A nanobody against a DUF4102 domain-containing protein

A helix-borne glutamate, flanked by methionine and leucine on the neighbouring turns, marks this site on the DUF4102 domain-containing protein from Gammaproteobacteria. All structures and binding outcomes here are computed, not measured.

Target sequence: MAIQAKPLTNTEVKAAKATDKELSLHDGGGLLLFVKPSGTKTWRFRYYKTTTKKRAMMAFGAYPAVSLADARRMRDETRQLLANGIDPLINRENEHQQGDGRRQRKRATSD

Starting nanobody: QVQLVESGGGLVQPGRSLRLSCAASGYTFIILYAAWYRQAPGKQRELVASIFLSGGTKYADSVKGRFTISRDNGKNTVYLQMNSLKPEDTAVYYCNVQGDEYWGQGTQVTVSS

Here is the predicted structure of the unmutated complex.
């Protein structure tokens, strides 16, 4: 039995509801719709950075201002950038500190 | 941290033109999608024009043929050329990128005799 790869429909996106926990729906190709219990729906795109190969996620914006068709277009354009070795969220900070980057957060005192 | 700055608004007479600019600062990201919205007093914010990375565009019917959205990827800047302005175009104009909560503060456009 193949893993479900059915793309989303406009009807499914419009009707999607979460109850207690954030729901993630997959359109394929790294595109996701995140649905919060509040009813807020945001498009996100999951990918691997071309330089570090680490997983990354970027936001494409909120439904319905960003339609399913819009989100798919953004996904396809972003995938083309990645195939050409271009990361869409390149930050100059990484260029200067790529050795031992400042990845650490200060530890908070618990309690 | 990405910041958006709109400019180019003002008070103009009907039939005149304005060019709005939206400059993204915070460096080193590619605008995949950008849009201009407007909101007149007492009305809901409405989409005016949008542009994708590939250059595809969409326009509200009320502005087709008069407004042109464009972009300069080298400057991370999006433009709205507004020709043949009418009093009903009076609004605060907002820039939005990726639809992702990156909004500018808005720039006022007033078209009045």

Numbering runs sequentially along each chain, not by an antibody scheme. In the binder's CDR2, Ser54 and the Leu53 backbone hydrogen-bond to that glutamate, target Glu77, while Phe52 lies against target Asp70 and Arg73, and Lys58 forms a salt bridge with Asp70. In CDR1, Tyr27, Ile30, Leu32 and Tyr33 meet target Arg92, Pro88, Met58 and Met74 respectively. Each step changes the template, the best binder so far.

1. Provided Thr28Ile and Ser54Gly are present, the binder's predicted hold stays about the same. Ile28, like the threonine, only grazes target Ile90, while Gly54 gives up the hydrogen bonds to target Glu77. Packing against target Arg92, Met58 and Glu77 also goes, so the contacts do not explain the even result. Neither change is kept.

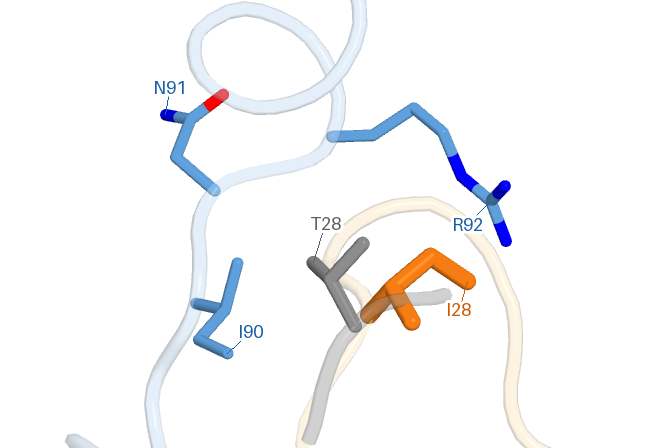
Thr28Ile, with the old side chain gray, the new one orange, and target Ile90, Asn91 and Arg92 blue. In every panel, a dashed line is a polar contact in that particular model; some don't hold up in repeat predictions, and the text doesn't count them.

2. With Ile30Pro, Gly56Asn and Gly99Arg introduced, predicted affinity falls sharply, and no reliable complex emerges. In the template, Ile30 rests on target Leu81 and Pro88 and bonds to the Pro88 backbone. Proline, rigid and lacking an amide hydrogen, could disrupt that pairing, though replacing either glycine may also strain a loop.

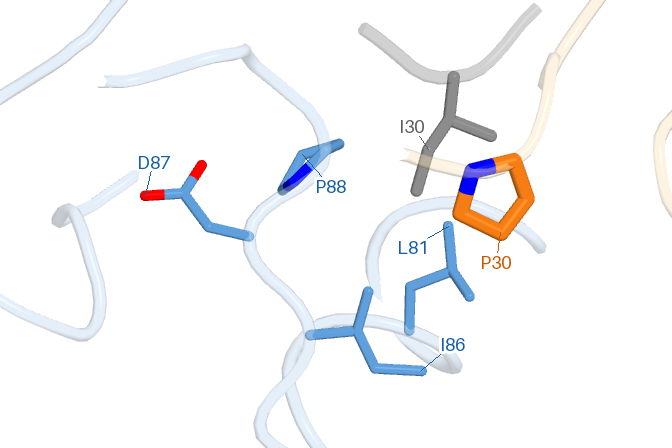
Ile30Pro beside target Leu81 and Pro88.

3. Modelled affinity after Tyr33Ile and Phe52Met is reduced. The template's Tyr33 covers target Met74, and its Phe52 covers Asp70 and Arg73. The replacements may fit this helix less well, but their placement is too uncertain to say which matters.

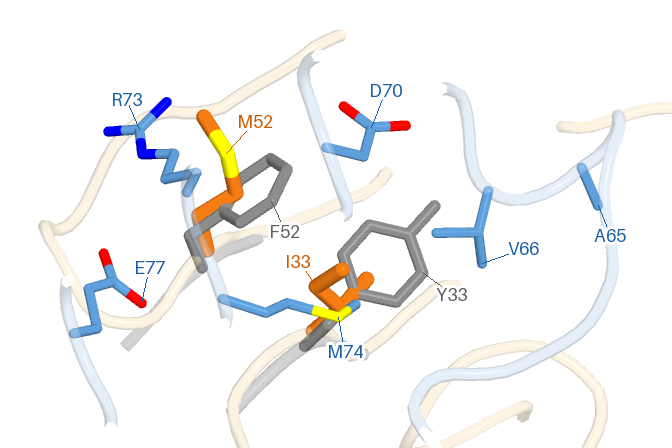
Phe52Met and Tyr33Ile laid onto the template's pose, near target Asp70, Arg73 and Met74.

4. Provided Tyr27Val and Leu53Asp are present, the hold is expected to loosen greatly. No convincing pose remains. Leu53 ordinarily lies against target Glu77 and Leu81, where aspartate would face a like charge and a hydrophobic surface. Taking Tyr27 off target Arg92 may add to the cost.

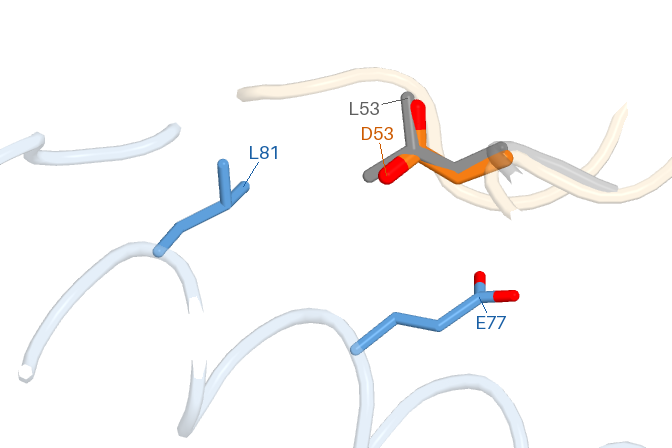
Leu53Asp laid onto the template's pose, beside target Glu77 and Leu81.

5. With Tyr27Gly, Phe52Gly and Asp100Tyr introduced, computed affinity drops steeply, leaving the binding mode unclear. The glycines remove the rings that meet target Arg92, Asp70 and Arg73, and probably slacken both loops. Asp100 only skims target Ala59 and Gly61, and tyrosine there brings no rescue.

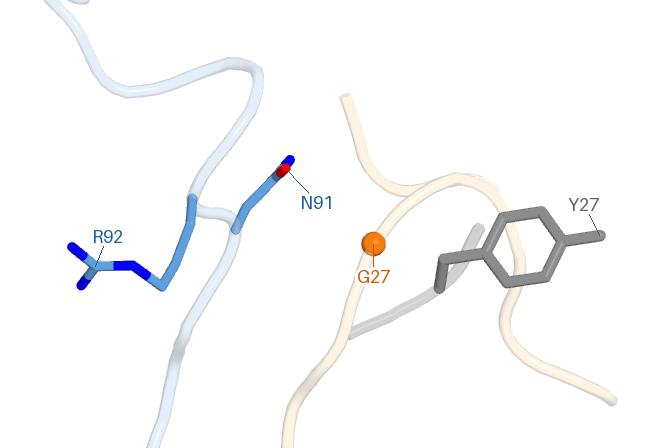
Tyr27Gly near target Asn91 and Arg92.

6. Predicted affinity after Tyr27Gly, Phe52Tyr and Gly56Arg is lower, with no dependable pose. Position 52 stays aromatic, but the ring on target Arg92 is again removed. Gly56 sits close to target Arg73, so an arginine there might be repelled.

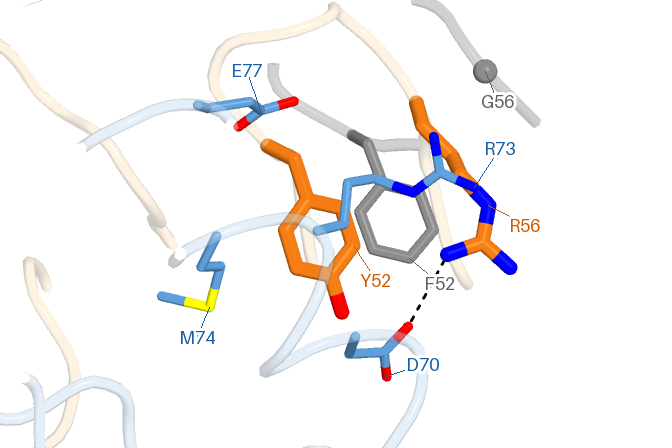
Phe52Tyr and Gly56Arg with target Asp70, Arg73, Met74 and Glu77.

7. Provided Ser54Tyr and Glu101Asp are present, the modelled hold tightens greatly. Tyr54 trades serine's hydrogen bonds for packing along target Glu77 and Gln80, whose methylene groups offer a ring some nonpolar surface. The binder shifts, bringing its Gln98 onto target Phe60 and its Tyr27 off Arg92. Position 101 makes no lasting contact before or after, so Tyr54 is the likelier cause, though it is not tested alone. Both changes enter the template.

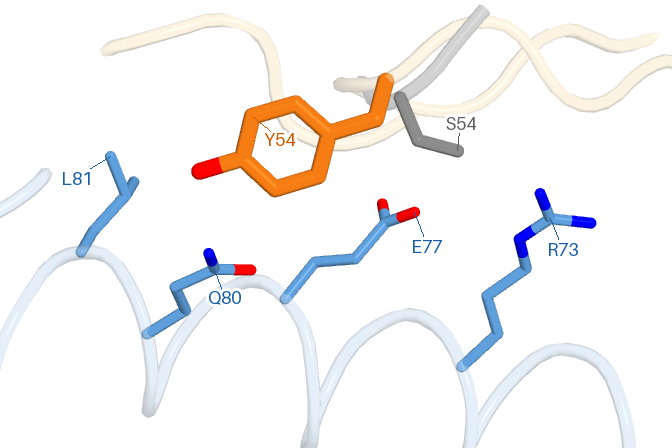
Ser54Tyr beside target Glu77, Gln80 and Leu81.

8. With Tyr33Asp and Tyr54Ile introduced, predicted affinity falls heavily, and the binder cannot be placed reliably. Aspartate would put a charge where Tyr33 covers hydrophobic target Val66 and Met74. The branched isoleucine may also be a poor substitute for the flat ring on target Glu77 and Gln80.

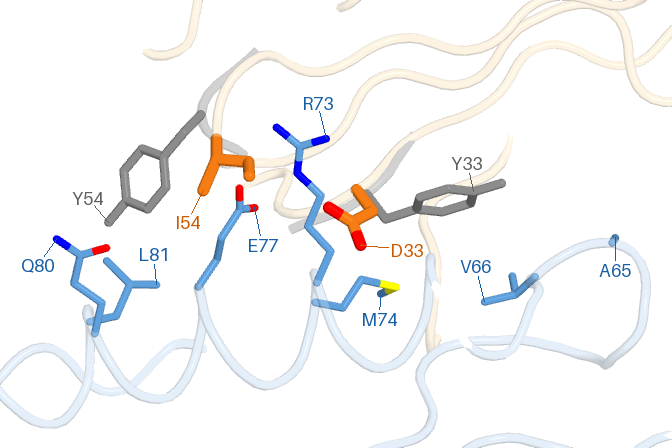
Tyr54Ile and Tyr33Asp laid onto the template's pose, near target Val66, Met74, Glu77 and Gln80.

9. Computed affinity after Gly26Pro, Thr28Val and Phe52Ile is much reduced, and the pose is uncertain. Binder positions 26 and 28 make only glancing contacts in the template, whereas Phe52 spans target Asp70, Arg73 and Met74. Losing that ring is a plausible cause, although proline could also distort CDR1.

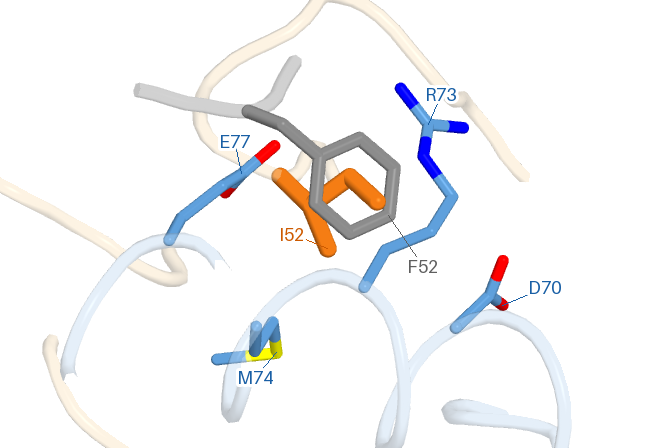
Phe52Ile with target Asp70, Arg73 and Met74.

10. Provided Ile30Val, Tyr33Leu and Gln98Val are present, the hold is predicted to tighten. The pose shifts, yet Val30 keeps the packing on target Leu81 and Pro88 and the backbone bond to Pro88. Leu33 stays on target Met74 and exchanges Val66 for Asp70, while position 98 moves from target Phe60 to Ala65. Together these compact hydrophobic residues may let the surfaces settle better, and all three join the template.

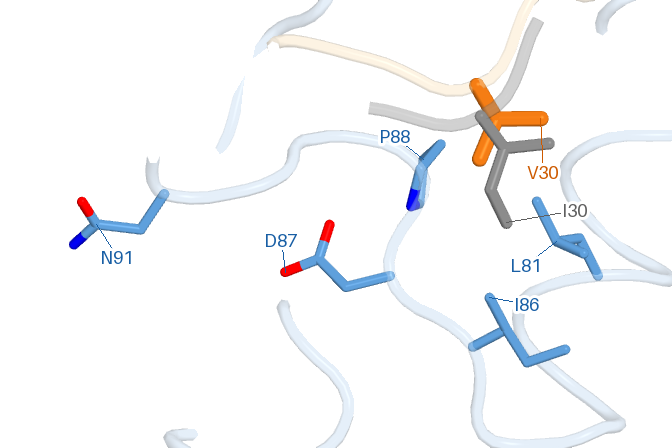
Ile30Val beside target Leu81 and Pro88.

11. With Tyr27Phe and Val98Glu introduced, modelled affinity falls sharply and no clear pose survives. Tyr27 by now only brushes target Ile90, so its hydroxyl seems a small loss. More suspect is the carboxylate replacing Val98 against target Ala65, whose methyl group cannot offset a charge.

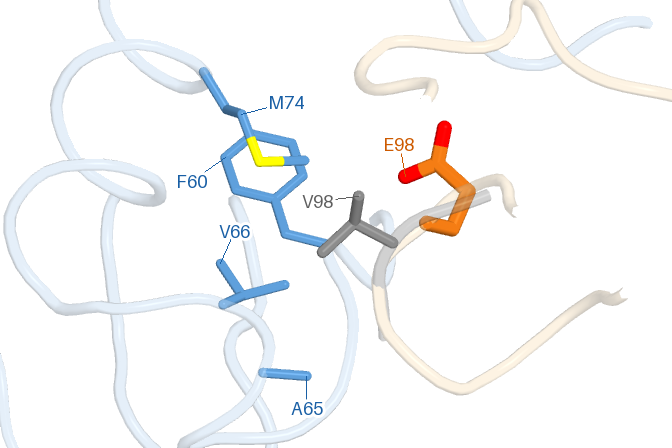
Val98Glu laid onto the template's pose, near target Phe60, Ala65 and Val66.

12. Predicted affinity after Thr28Ser, Phe29Ser and Tyr54His is greatly reduced. Ser28 loses threonine's backbone bond to target Ile90 and its packing on Arg92, Ser29 loses phenylalanine's light contacts, and His54 scarcely reaches target Glu77. As the binder shifts, its Val30 leaves target Pro88 and its Leu32 leaves Phe60, although Leu53 gains packing on Glu77. The smaller, more polar residues seem to unseat CDR1.

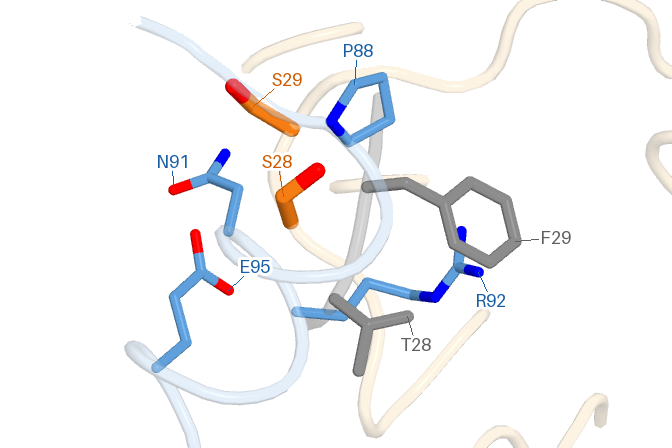
Thr28Ser and Phe29Ser near target Pro88, Asn91 and Arg92, with the template laid onto the new pose.

13. Provided Ala34Met and Leu53Phe are present, the computed hold tightens. Phe53 keeps leucine's backbone bond to target Glu77 and its packing on Leu81, and position 34 has no stable target contact either way. The contacts leave the gain unexplained, though the ring may cover Leu81 better, or methionine may brace the loops from within. Both changes pass into the template.

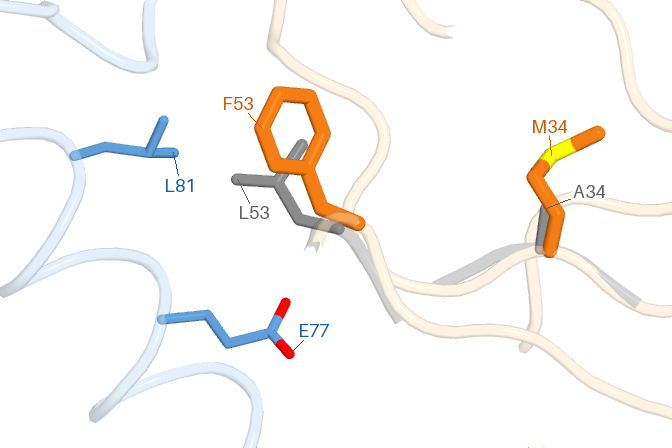
Leu53Phe and Ala34Met with target Glu77 and Leu81.

14. With Phe52Trp and Tyr54Gln introduced, expected affinity drops steeply. Trp52 meets the same target residues as phenylalanine. Gln54 hydrogen-bonds to target Gln80 but no longer lies against it or Leu81. The backbone bonds from binder positions 53 and 54 to Glu77 disappear, and binder Leu32 and Leu33 leave target Met58 and Asp70. The bulkier indole may lift the binder, or glutamine may offer too little surface.

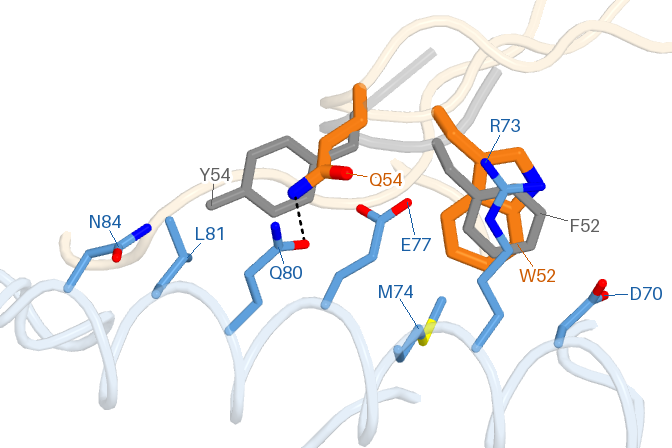
Phe52Trp and Tyr54Gln along target Arg73, Met74, Glu77 and Gln80.

15. Modelled affinity after Val30Ile, Leu32Pro and Val98Asn is far lower, with no trustworthy complex. Ile30 is tolerated in earlier templates, which points to the other changes. Proline removes the leucine spanning target Met58, Phe60 and Met74, and asparagine puts a polar amide where valine meets target Ala65 and Val66.

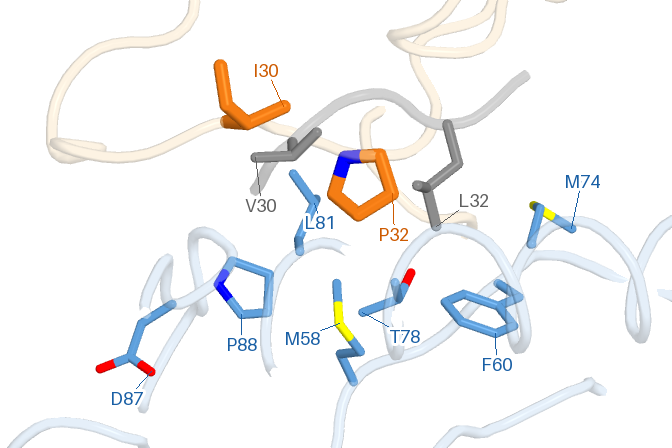
Val30Ile and Leu32Pro with target Met58, Phe60, Met74 and Pro88.

16. Provided Thr28Asp, Val30Ile and Val98Tyr are present, the predicted hold loosens greatly. Asp28 and Ile30 keep their backbone bonds, and Ile30 adds packing on target Ile90. Tyr98, however, only grazes target Ala65 and Val66, and binder Gly99 loses its backbone bond to target Ala62. Tyrosine may be too large here, though the new charge at 28 could contribute.

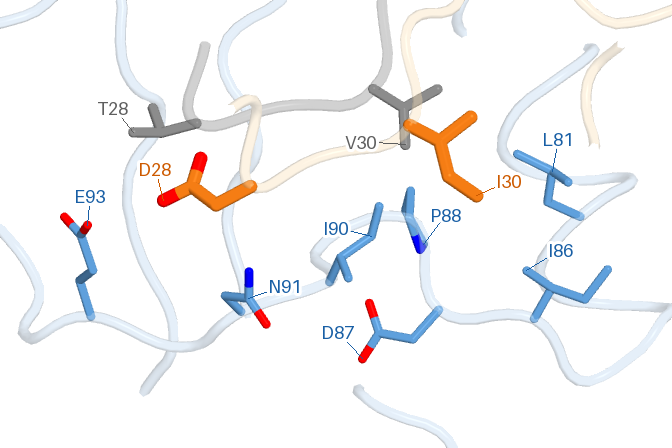
Val30Ile and Thr28Asp near target Leu81, Pro88 and Ile90.

17. With Val30Arg and Leu33Asn introduced, computed affinity falls heavily, and the binder finds no convincing position. Val30 normally sits on target Leu81 and Pro88, and Leu33 on Asp70 and Met74. Charged or polar replacements would probably shed water on these largely nonpolar surfaces for little return.

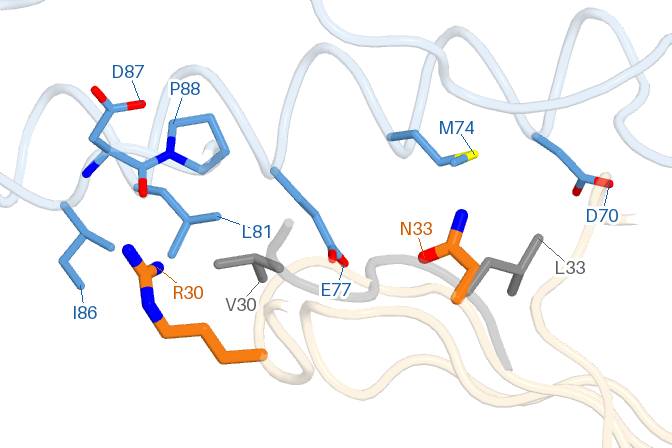
Val30Arg and Leu33Asn laid onto the template's pose, near target Met74, Leu81 and Pro88.

The best design is the template from step 13, carrying Ile30Val, Tyr33Leu, Ala34Met, Leu53Phe, Ser54Tyr, Gln98Val and Glu101Asp. Its interface is modelled with confidence, and it is predicted to bind far better than the starting nanobody.

Final sequence: QVQLVESGGGLVQPGRSLRLSCAASGYTFVILLMAWYRQAPGKQRELVASIFFYGGTKYADSVKGRFTISRDNGKNTVYLQMNSLKPEDTAVYYCNVVGDDYWGQGTQVTVSS

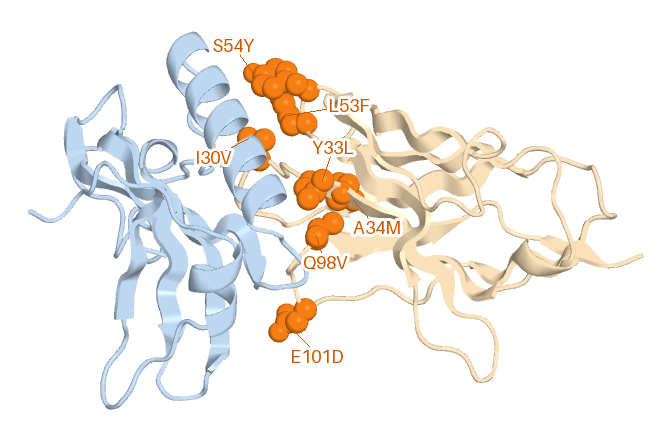
The final complex, with the target pale blue, the binder pale orange and the changed side chains as orange spheres.

The predictions favor aromatic CDR2 residues along the target helix: Phe52 over Asp70, Arg73 and Met74, Phe53 on Leu81, and Tyr54 across Glu77, Gln80 and Leu81. Beside them they favor compact aliphatic residues, with binder Val30 on target Leu81 and Pro88, Leu32 and Leu33 around Met74, and Val98 on Ala65 and Val66. Apart from the salt bridge between binder Lys58 and target Asp70, the polar contacts come from the binder's backbone, joining 28 to target Ile90, 30 to Pro88, 53 and 54 to Glu77, and 99 to Ala62.

Because the changes come in groups, each preference is an inference. On that footing, the predictions argue against charged or small polar side chains at binder positions 30, 33, 53 and 98, proline in CDR1, a bulky ring at 98, and replacing Phe52 or Tyr54.